Researcher: The target is a pyridoxal-dependent decarboxylase from Pseudomonadota, possibly just one domain: NTIGSSEACMLGGMAMKWRWRKRMEAAGKPTDKPNLVCGPVQICWHKFARYWDVELREIPMRPCQLFMDPKRMIEACDENTIGVVPTFG

The starting design is a 90-residue minibinder: SLSNGFPIFIQITIIYLDKKGGKMIIELPVYADFDPKKLEKFLEEVGGVVSKNKDKSPEEIVSLIKKILKRIFGDDAIMEANITPEELSN

Folding the sequences together gives this model.
Amino acid sequence: NTIGSSEACMLGGMAMKWRWRKRMEAAGKPTDKPNLVCGPVQICWHKFARYWDVELREIPMRPCQLFMDPKRMIEACDENTIGVVPTFG
Amino acid sequence: SLSNGFPIFIQITIIYLDKKGGKMIIELPVYADFDPKKLEKFLEEVGGVVSKNKDKSPEEIVSLIKKILKRIFGDDAIMEANITPEELSN
């Protein structure tokens, strides 16, 4: 009874990290400091980041906005960013 | 063609309330090349679609987002959709 969004998050995160690592290795660059950029996220992404040694860069949602600021999310990305997790609604 | 960019995974999560107050979770894994201007525009347009189409079915919202994805990132972007009713999310 553990199949669901938590498992999907874990598999998706693993795929993100693996693809990023292959790209960095092909470019001869270090792979020891991956990060994931997100707004407010489900607990499964916190677990993913912990289990797979990925820095979670959370962009706080402003009280008056329904979505996090995409510009701030993009500004937090660098070449070590494995993916982004925006939440809407 | 996509050169000098790097592929990035975008996990879009939409918390959607239907007309009867039921909660749906739409998860859209998207694989596309990172381009800051394209990504910013995509996220802004997705937010707009979600805000303006709260009376639409989850499938209609996914279709609108797919059109935005293809327009901004082209045919090389890949998206899969997972729609989970509230009774199945727990």

How does it sit?

Modeller: All structures and binding changes here are computed, and none is confirmed by measurement. The binder's first strand forms backbone hydrogen bonds with target Val84, Pro86 and Phe88. Its first helix lies against target Pro70, Met73, Ile74 and Phe88, while binder Phe6, Pro7 and Tyr31 rest on target Arg23 and Arg19. Each mutant is compared with the parent, the best design so far.

Researcher: Take Phe6 to Val, Ile14 to Asn and Ile15 to Met. Phe6 rests on target Arg23, Ile14 on Phe88, and Ile15 bonds to Phe88's backbone. Does this favour or disfavour binding?

Modeller: It is predicted to disfavour binding. The binder sits differently: Val6 only grazes target Arg19, Asn14 hydrogen-bonds to Ser5, and Met15 has no lasting contact. Losing hold of Phe88 may matter, though no edit is isolated.

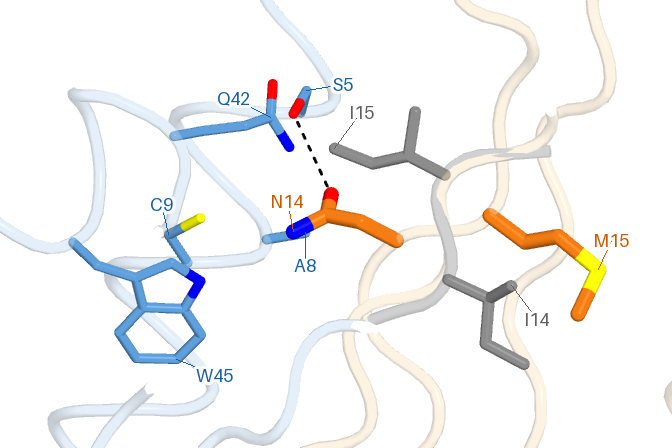
Ile14 to Asn and Ile15 to Met near target Ser5, Gln42 and Trp45, with the old binder laid onto the new pose, old side chains gray, new ones orange and target residues blue. The close-ups each come from a single predicted structure, whose polar contacts are dashed; some don't hold up in repeat predictions, and the text doesn't count them.

Researcher: Gln11 touches target Trp45 and Val85, Tyr31 touches Arg19, and Leu39 touches Ile74. Do Gln11 to Arg, Tyr31 to Phe and Leu39 to Phe help or hurt?

Modeller: They hurt predicted binding. Arg11 loses target Val85, Phe31 keeps Arg19, and Phe39 adds Val84. A charge may suit this largely nonpolar patch poorly, but any of the edits could be responsible.

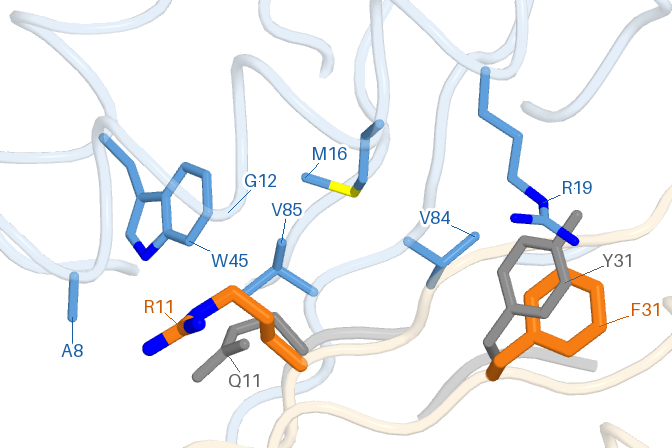
Gln11 to Arg and Tyr31 to Phe near target Arg19, Trp45 and Val85.

Researcher: Glu27, on the binder's second strand, has no consistent target contact. Does Glu27 to Asp bring stronger binding?

Modeller: No; predicted binding matches the parent's. The shorter acid only brushes target Ala8.

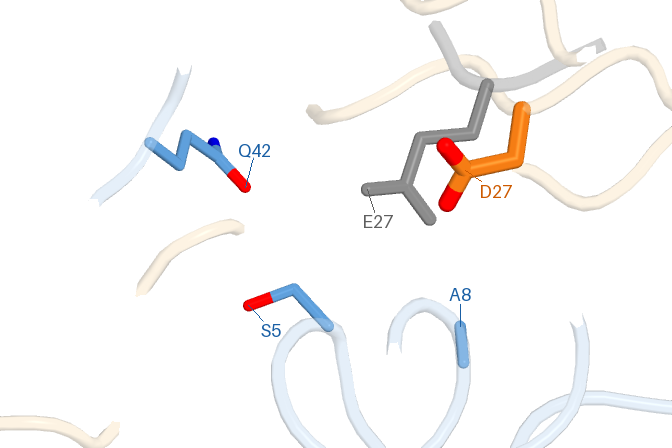
Glu27 to Asp near target Ser5 and Ala8.

Researcher: First-strand Phe9 lies against target Met16 and bonds to Val84's backbone. Tell me if Phe9 to Thr compromises binding.

Modeller: It doesn't; it strengthens predicted binding, so this becomes the parent. Thr9 keeps both contacts, which leaves the gain unexplained, although threonine's branched side chain generally suits strands.

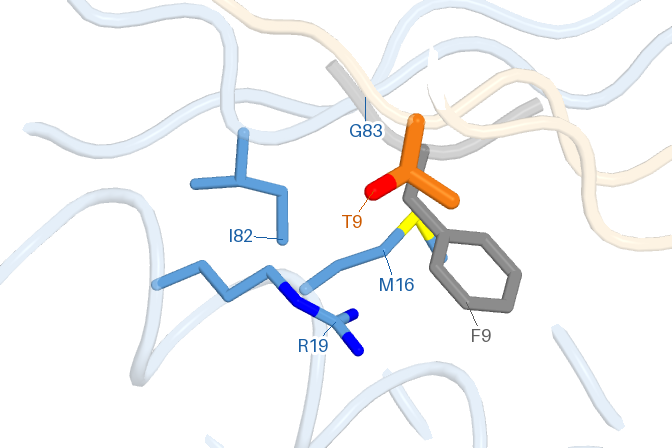
Phe9 to Thr near target Met16 and Arg19.

Researcher: Lys54, in a binder loop, grazes target Leu66. Is the Lys54 to Arg mutant going to bind worse?

Modeller: No, about equally in the prediction. Arg54 keeps the charge and settles against target Gly89, to no apparent benefit. Lysine stays.

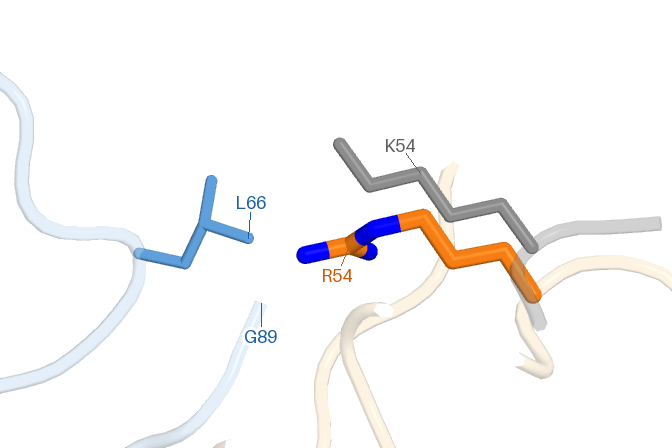
Lys54 to Arg near target Leu66 and Gly89.

Researcher: Consider Gln11 to Phe, Pro29 to Asp and Glu87 to Leu. Gln11 touches target Trp45, second-strand Pro29 has no stable contact, and Glu87 skims Ile3, Gly4 and Ser5. Is that favourable?

Modeller: It favours predicted binding, and all three edits carry forward. Phe11 covers target Gly12 and Trp45, Asp29 forms a salt bridge with Arg19, and Leu87 makes no lasting contact. Glycine's lack of a side chain plausibly leaves room for a ring, but the credit cannot be divided.

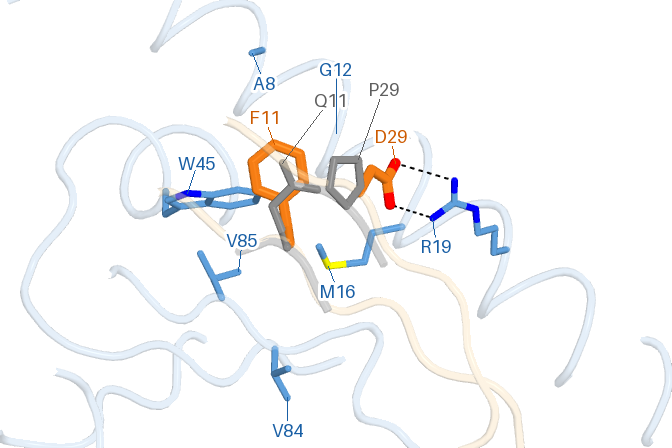
Gln11 to Phe and Pro29 to Asp near target Gly12, Arg19 and Trp45.

Researcher: Glu27 skims target Ser5 and Ala8, while helix residues Leu39 and Val50 contact Ile74 and Phe88 respectively. Do Glu27 to Asp, Leu39 to Val and Val50 to Leu help or hurt?

Modeller: They hurt predicted binding badly. Val39 falls short of target Ile74, and although Leu50 still meets Phe88, binder Ile15 loses its backbone bond there. Asp27 was neutral in an earlier parent, so suspicion falls on the helix edits.

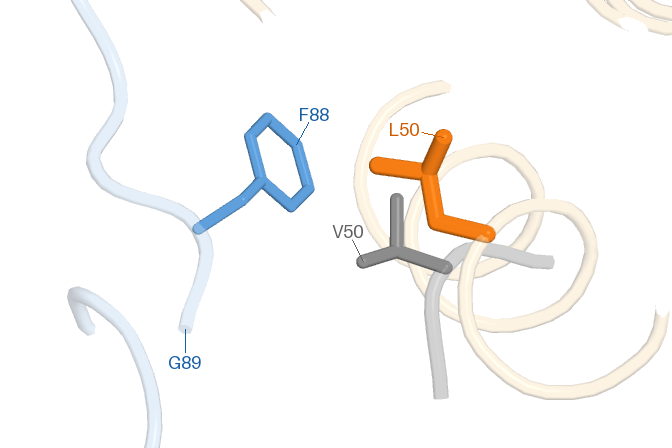
Val50 to Leu near target Phe88 and Gly89.

Researcher: Ile15 bonds to target Phe88's backbone, Asp29 pairs with Arg19, and Leu87 has no regular partner. Do Ile15 to Phe, Asp29 to Gln and Leu87 to Ala strengthen binding?

Modeller: No; computed binding is about level. Phe15 adds target Gln42 and Thr87, Ala87 stays clear, and Gln29 only grazes Gly12. Arg19 loses the salt bridge and a hydrogen bond from binder Thr9. Either those are dispensable or the new packing offsets them.

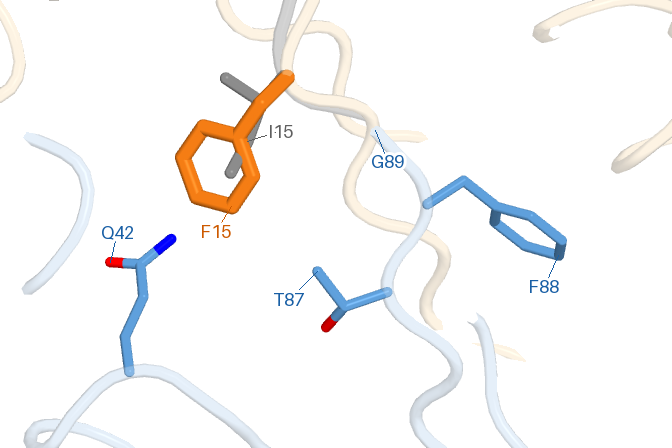
Ile15 to Phe near target Gln42, Thr87 and Phe88.

Researcher: Would Ile15 to His alone compromise binding, given that backbone bond?

Modeller: No, predicted binding is intact, though no better. His15 keeps the bond, which needs no particular side chain, and touches target Gly89.

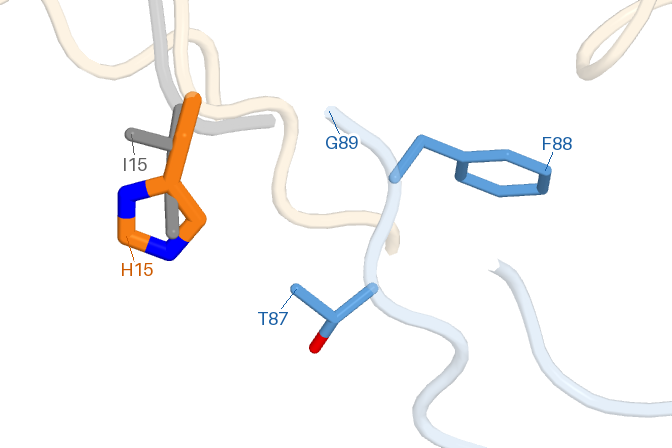
Ile15 to His near target Phe88 and Gly89.

Researcher: On the first strand, Ile8 meets target Thr81 and Gly83, and Ile12 meets Pro86 and Phe88; Leu87 remains unengaged. Will Ile8 to Ala, Ile12 to Lys and Leu87 to Trp bind worse?

Modeller: Yes, far worse in the prediction. The pose shifts: Lys12 moves to target Trp45 and takes over Thr9's backbone bond with Val84. Ala8 merely brushes target Arg19 and Arg23, and Trp87 stays unengaged. Replacing nonpolar strand residues may let the pairing slip.

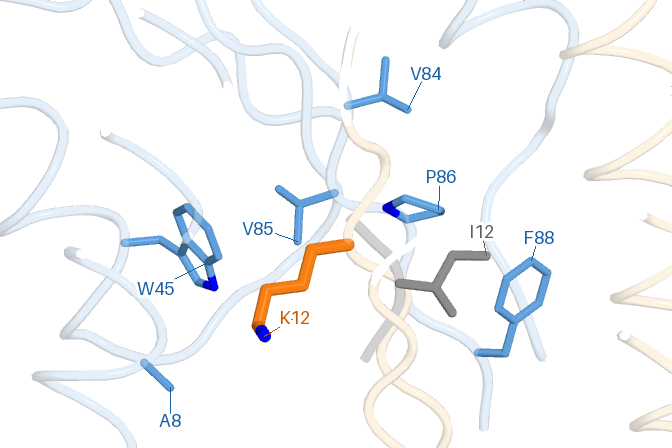
Ile12 to Lys near target Trp45, Val84, Pro86 and Phe88.

Researcher: Pro7 rests on target Arg23, helix residue Pro36 on Ile74, and Glu44 skims Phe67 and Pro70. Do Pro7 to Thr, Pro36 to Glu and Glu44 to Ala favour binding?

Modeller: They strongly disfavour predicted binding. Thr7 makes a backbone hydrogen bond to target Arg23, Glu36 still meets Ile74, and Ala44 grazes Phe67. However, binder Phe6 leaves Arg23 and Phe34 leaves Cys77. Perhaps the rigid prolines position those neighbouring rings.

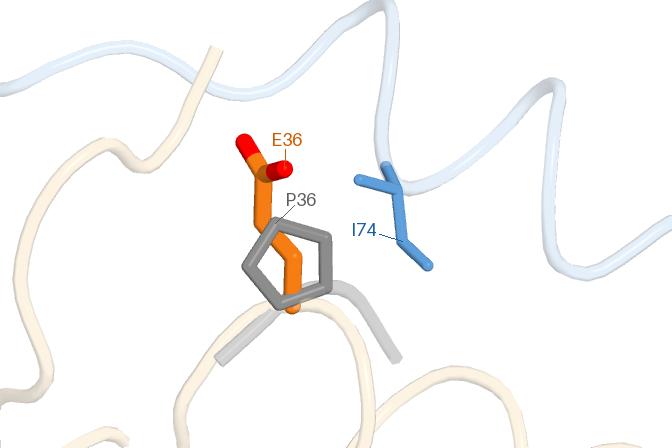
Pro36 to Glu beside target Ile74.

Researcher: Leu39 sits against target Ile74. Does Leu39 to Ile help or hurt?

Modeller: Neither, by prediction. Isoleucine is similar in size and retains the contact that valine lost. Leucine stays.

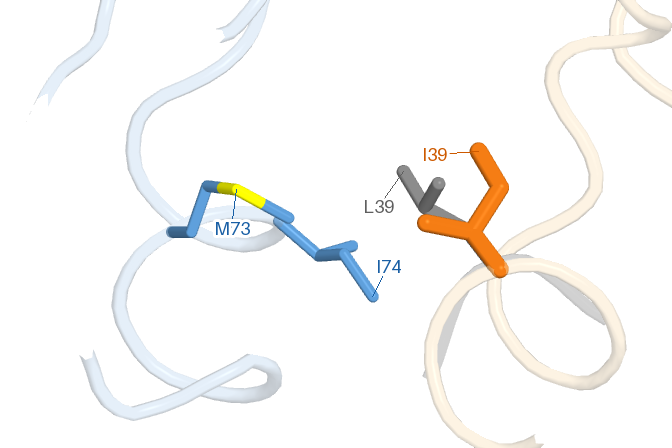
Leu39 to Ile near target Met73 and Ile74.

Researcher: Phe6 contacts target Arg23 and Glu79, Phe11 covers Gly12 and Trp45, and Glu44 skims Phe67 and Pro70. Do Phe6 to Arg, Phe11 to Ala and Glu44 to Lys bring stronger binding?

Modeller: No, predicted binding weakens sharply. Arg6 hydrogen-bonds to target Thr81's backbone but sits near the like-charged Arg23. Ala11 uncovers Gly12, Asp29's salt bridge disappears, and Lys44 remains peripheral. Repulsion and lost packing are both plausible causes.

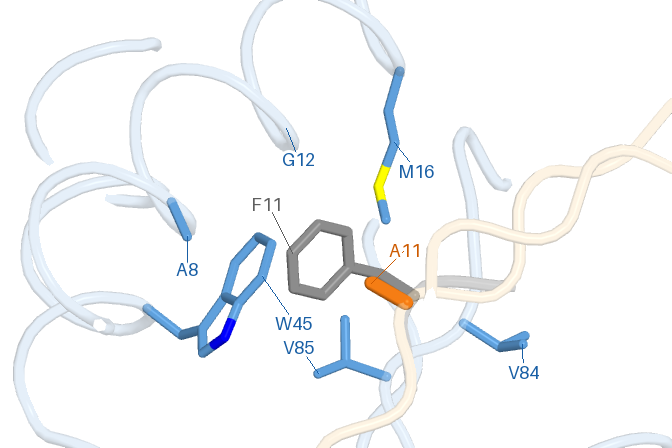
Phe11 to Ala near target Gly12, Met16 and Trp45.

Researcher: Glu27 only just reaches target Ser5 and Ala8. Tell me if Glu27 to Tyr compromises binding.

Modeller: It doesn't; predicted binding strengthens, making this the parent. Tyr27 lies against target Ala8. A broad ring probably covers that small nonpolar side chain better than either acid, despite slight contact losses elsewhere.

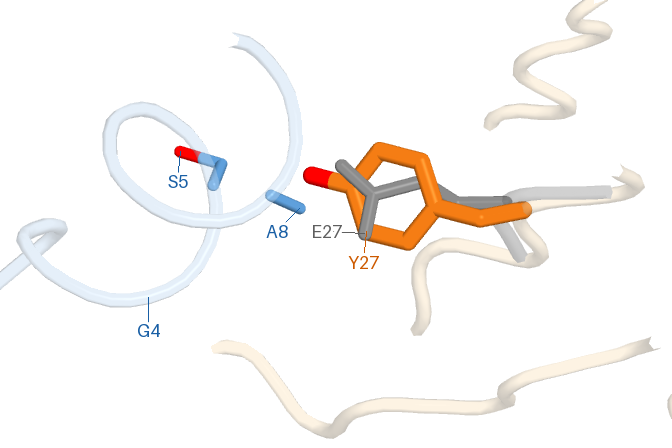
Glu27 to Tyr near target Gly4, Ser5 and Ala8.

Researcher: Ile15 now touches target Thr87 besides bonding to Phe88. Is the Ile15 to Tyr mutant going to bind worse?

Modeller: No, it is expected to bind about equally. Tyr15 keeps both contacts, reaches target Gly89 and hydrogen-bonds to Gln42. The backbone bond seems to matter more here than side-chain additions, and isoleucine stays.

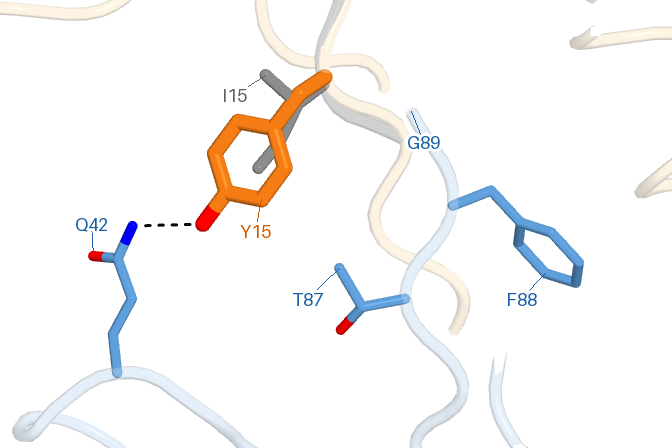
Ile15 to Tyr near target Gln42, Thr87 and Phe88.

Researcher: In this parent, Glu44 touches target Pro70 and forms a salt bridge with Arg62. Does Glu44 to Arg favour or disfavour binding?

Modeller: It is predicted to do neither. Arg44 keeps Pro70 but loses the bridge, suggesting that this charge pair contributes little. Glutamate stays.

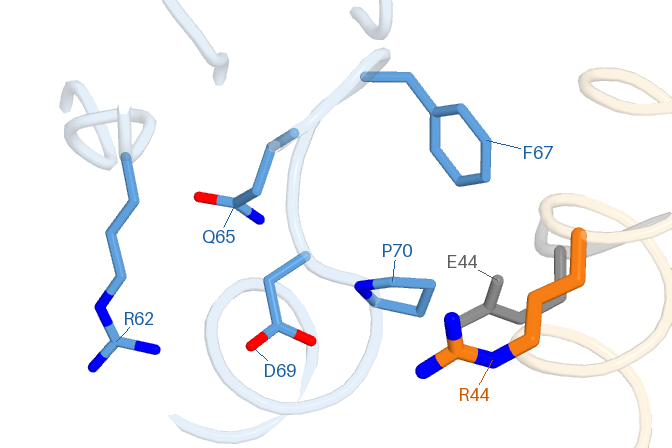
Glu44 to Arg near target Arg62 and Pro70.

Researcher: Which design is best overall?

Modeller: The one carrying Phe9 to Thr, Gln11 to Phe, Glu27 to Tyr, Pro29 to Asp and Glu87 to Leu. Its interface is confidently modelled, and its predicted binding is far better than the starting design's: SLSNGFPITIFITIIYLDKKGGKMIIYLDVYADFDPKKLEKFLEEVGGVVSKNKDKSPEEIVSLIKKILKRIFGDDAIMEANITPELLSN

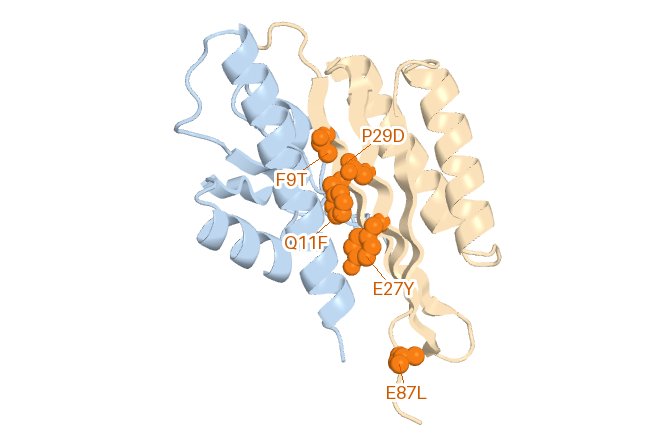
The whole final complex, with the target pale blue, the binder pale orange and side chains that differ from the start as orange spheres.

Researcher: What does this target want from a binder?

Modeller: The predictions favour a strand paired with target Val84, Pro86 and Phe88, with nonpolar binder Ile10 and Ile12 alongside. They favour threonine at binder position 9, and rings at 11, over target Gly12 and Trp45, and at 27, over Ala8. The helix supplies nonpolar cover: leucine or isoleucine at 39 for target Ile74, Leu43 for Pro70 and Met73, and Val46 and Val50 for Phe88.

Binder position 15 accepts several side chains while its backbone bond holds, and the salt bridges from 29 and 44 appear negotiable. The warnings come from combined edits, so they are less certain: avoid positive charges at binder positions 6, 11 and 12, shrinking 8, 11 or 39, replacing Pro7 and Pro36, and anything that disturbs the strand pairing.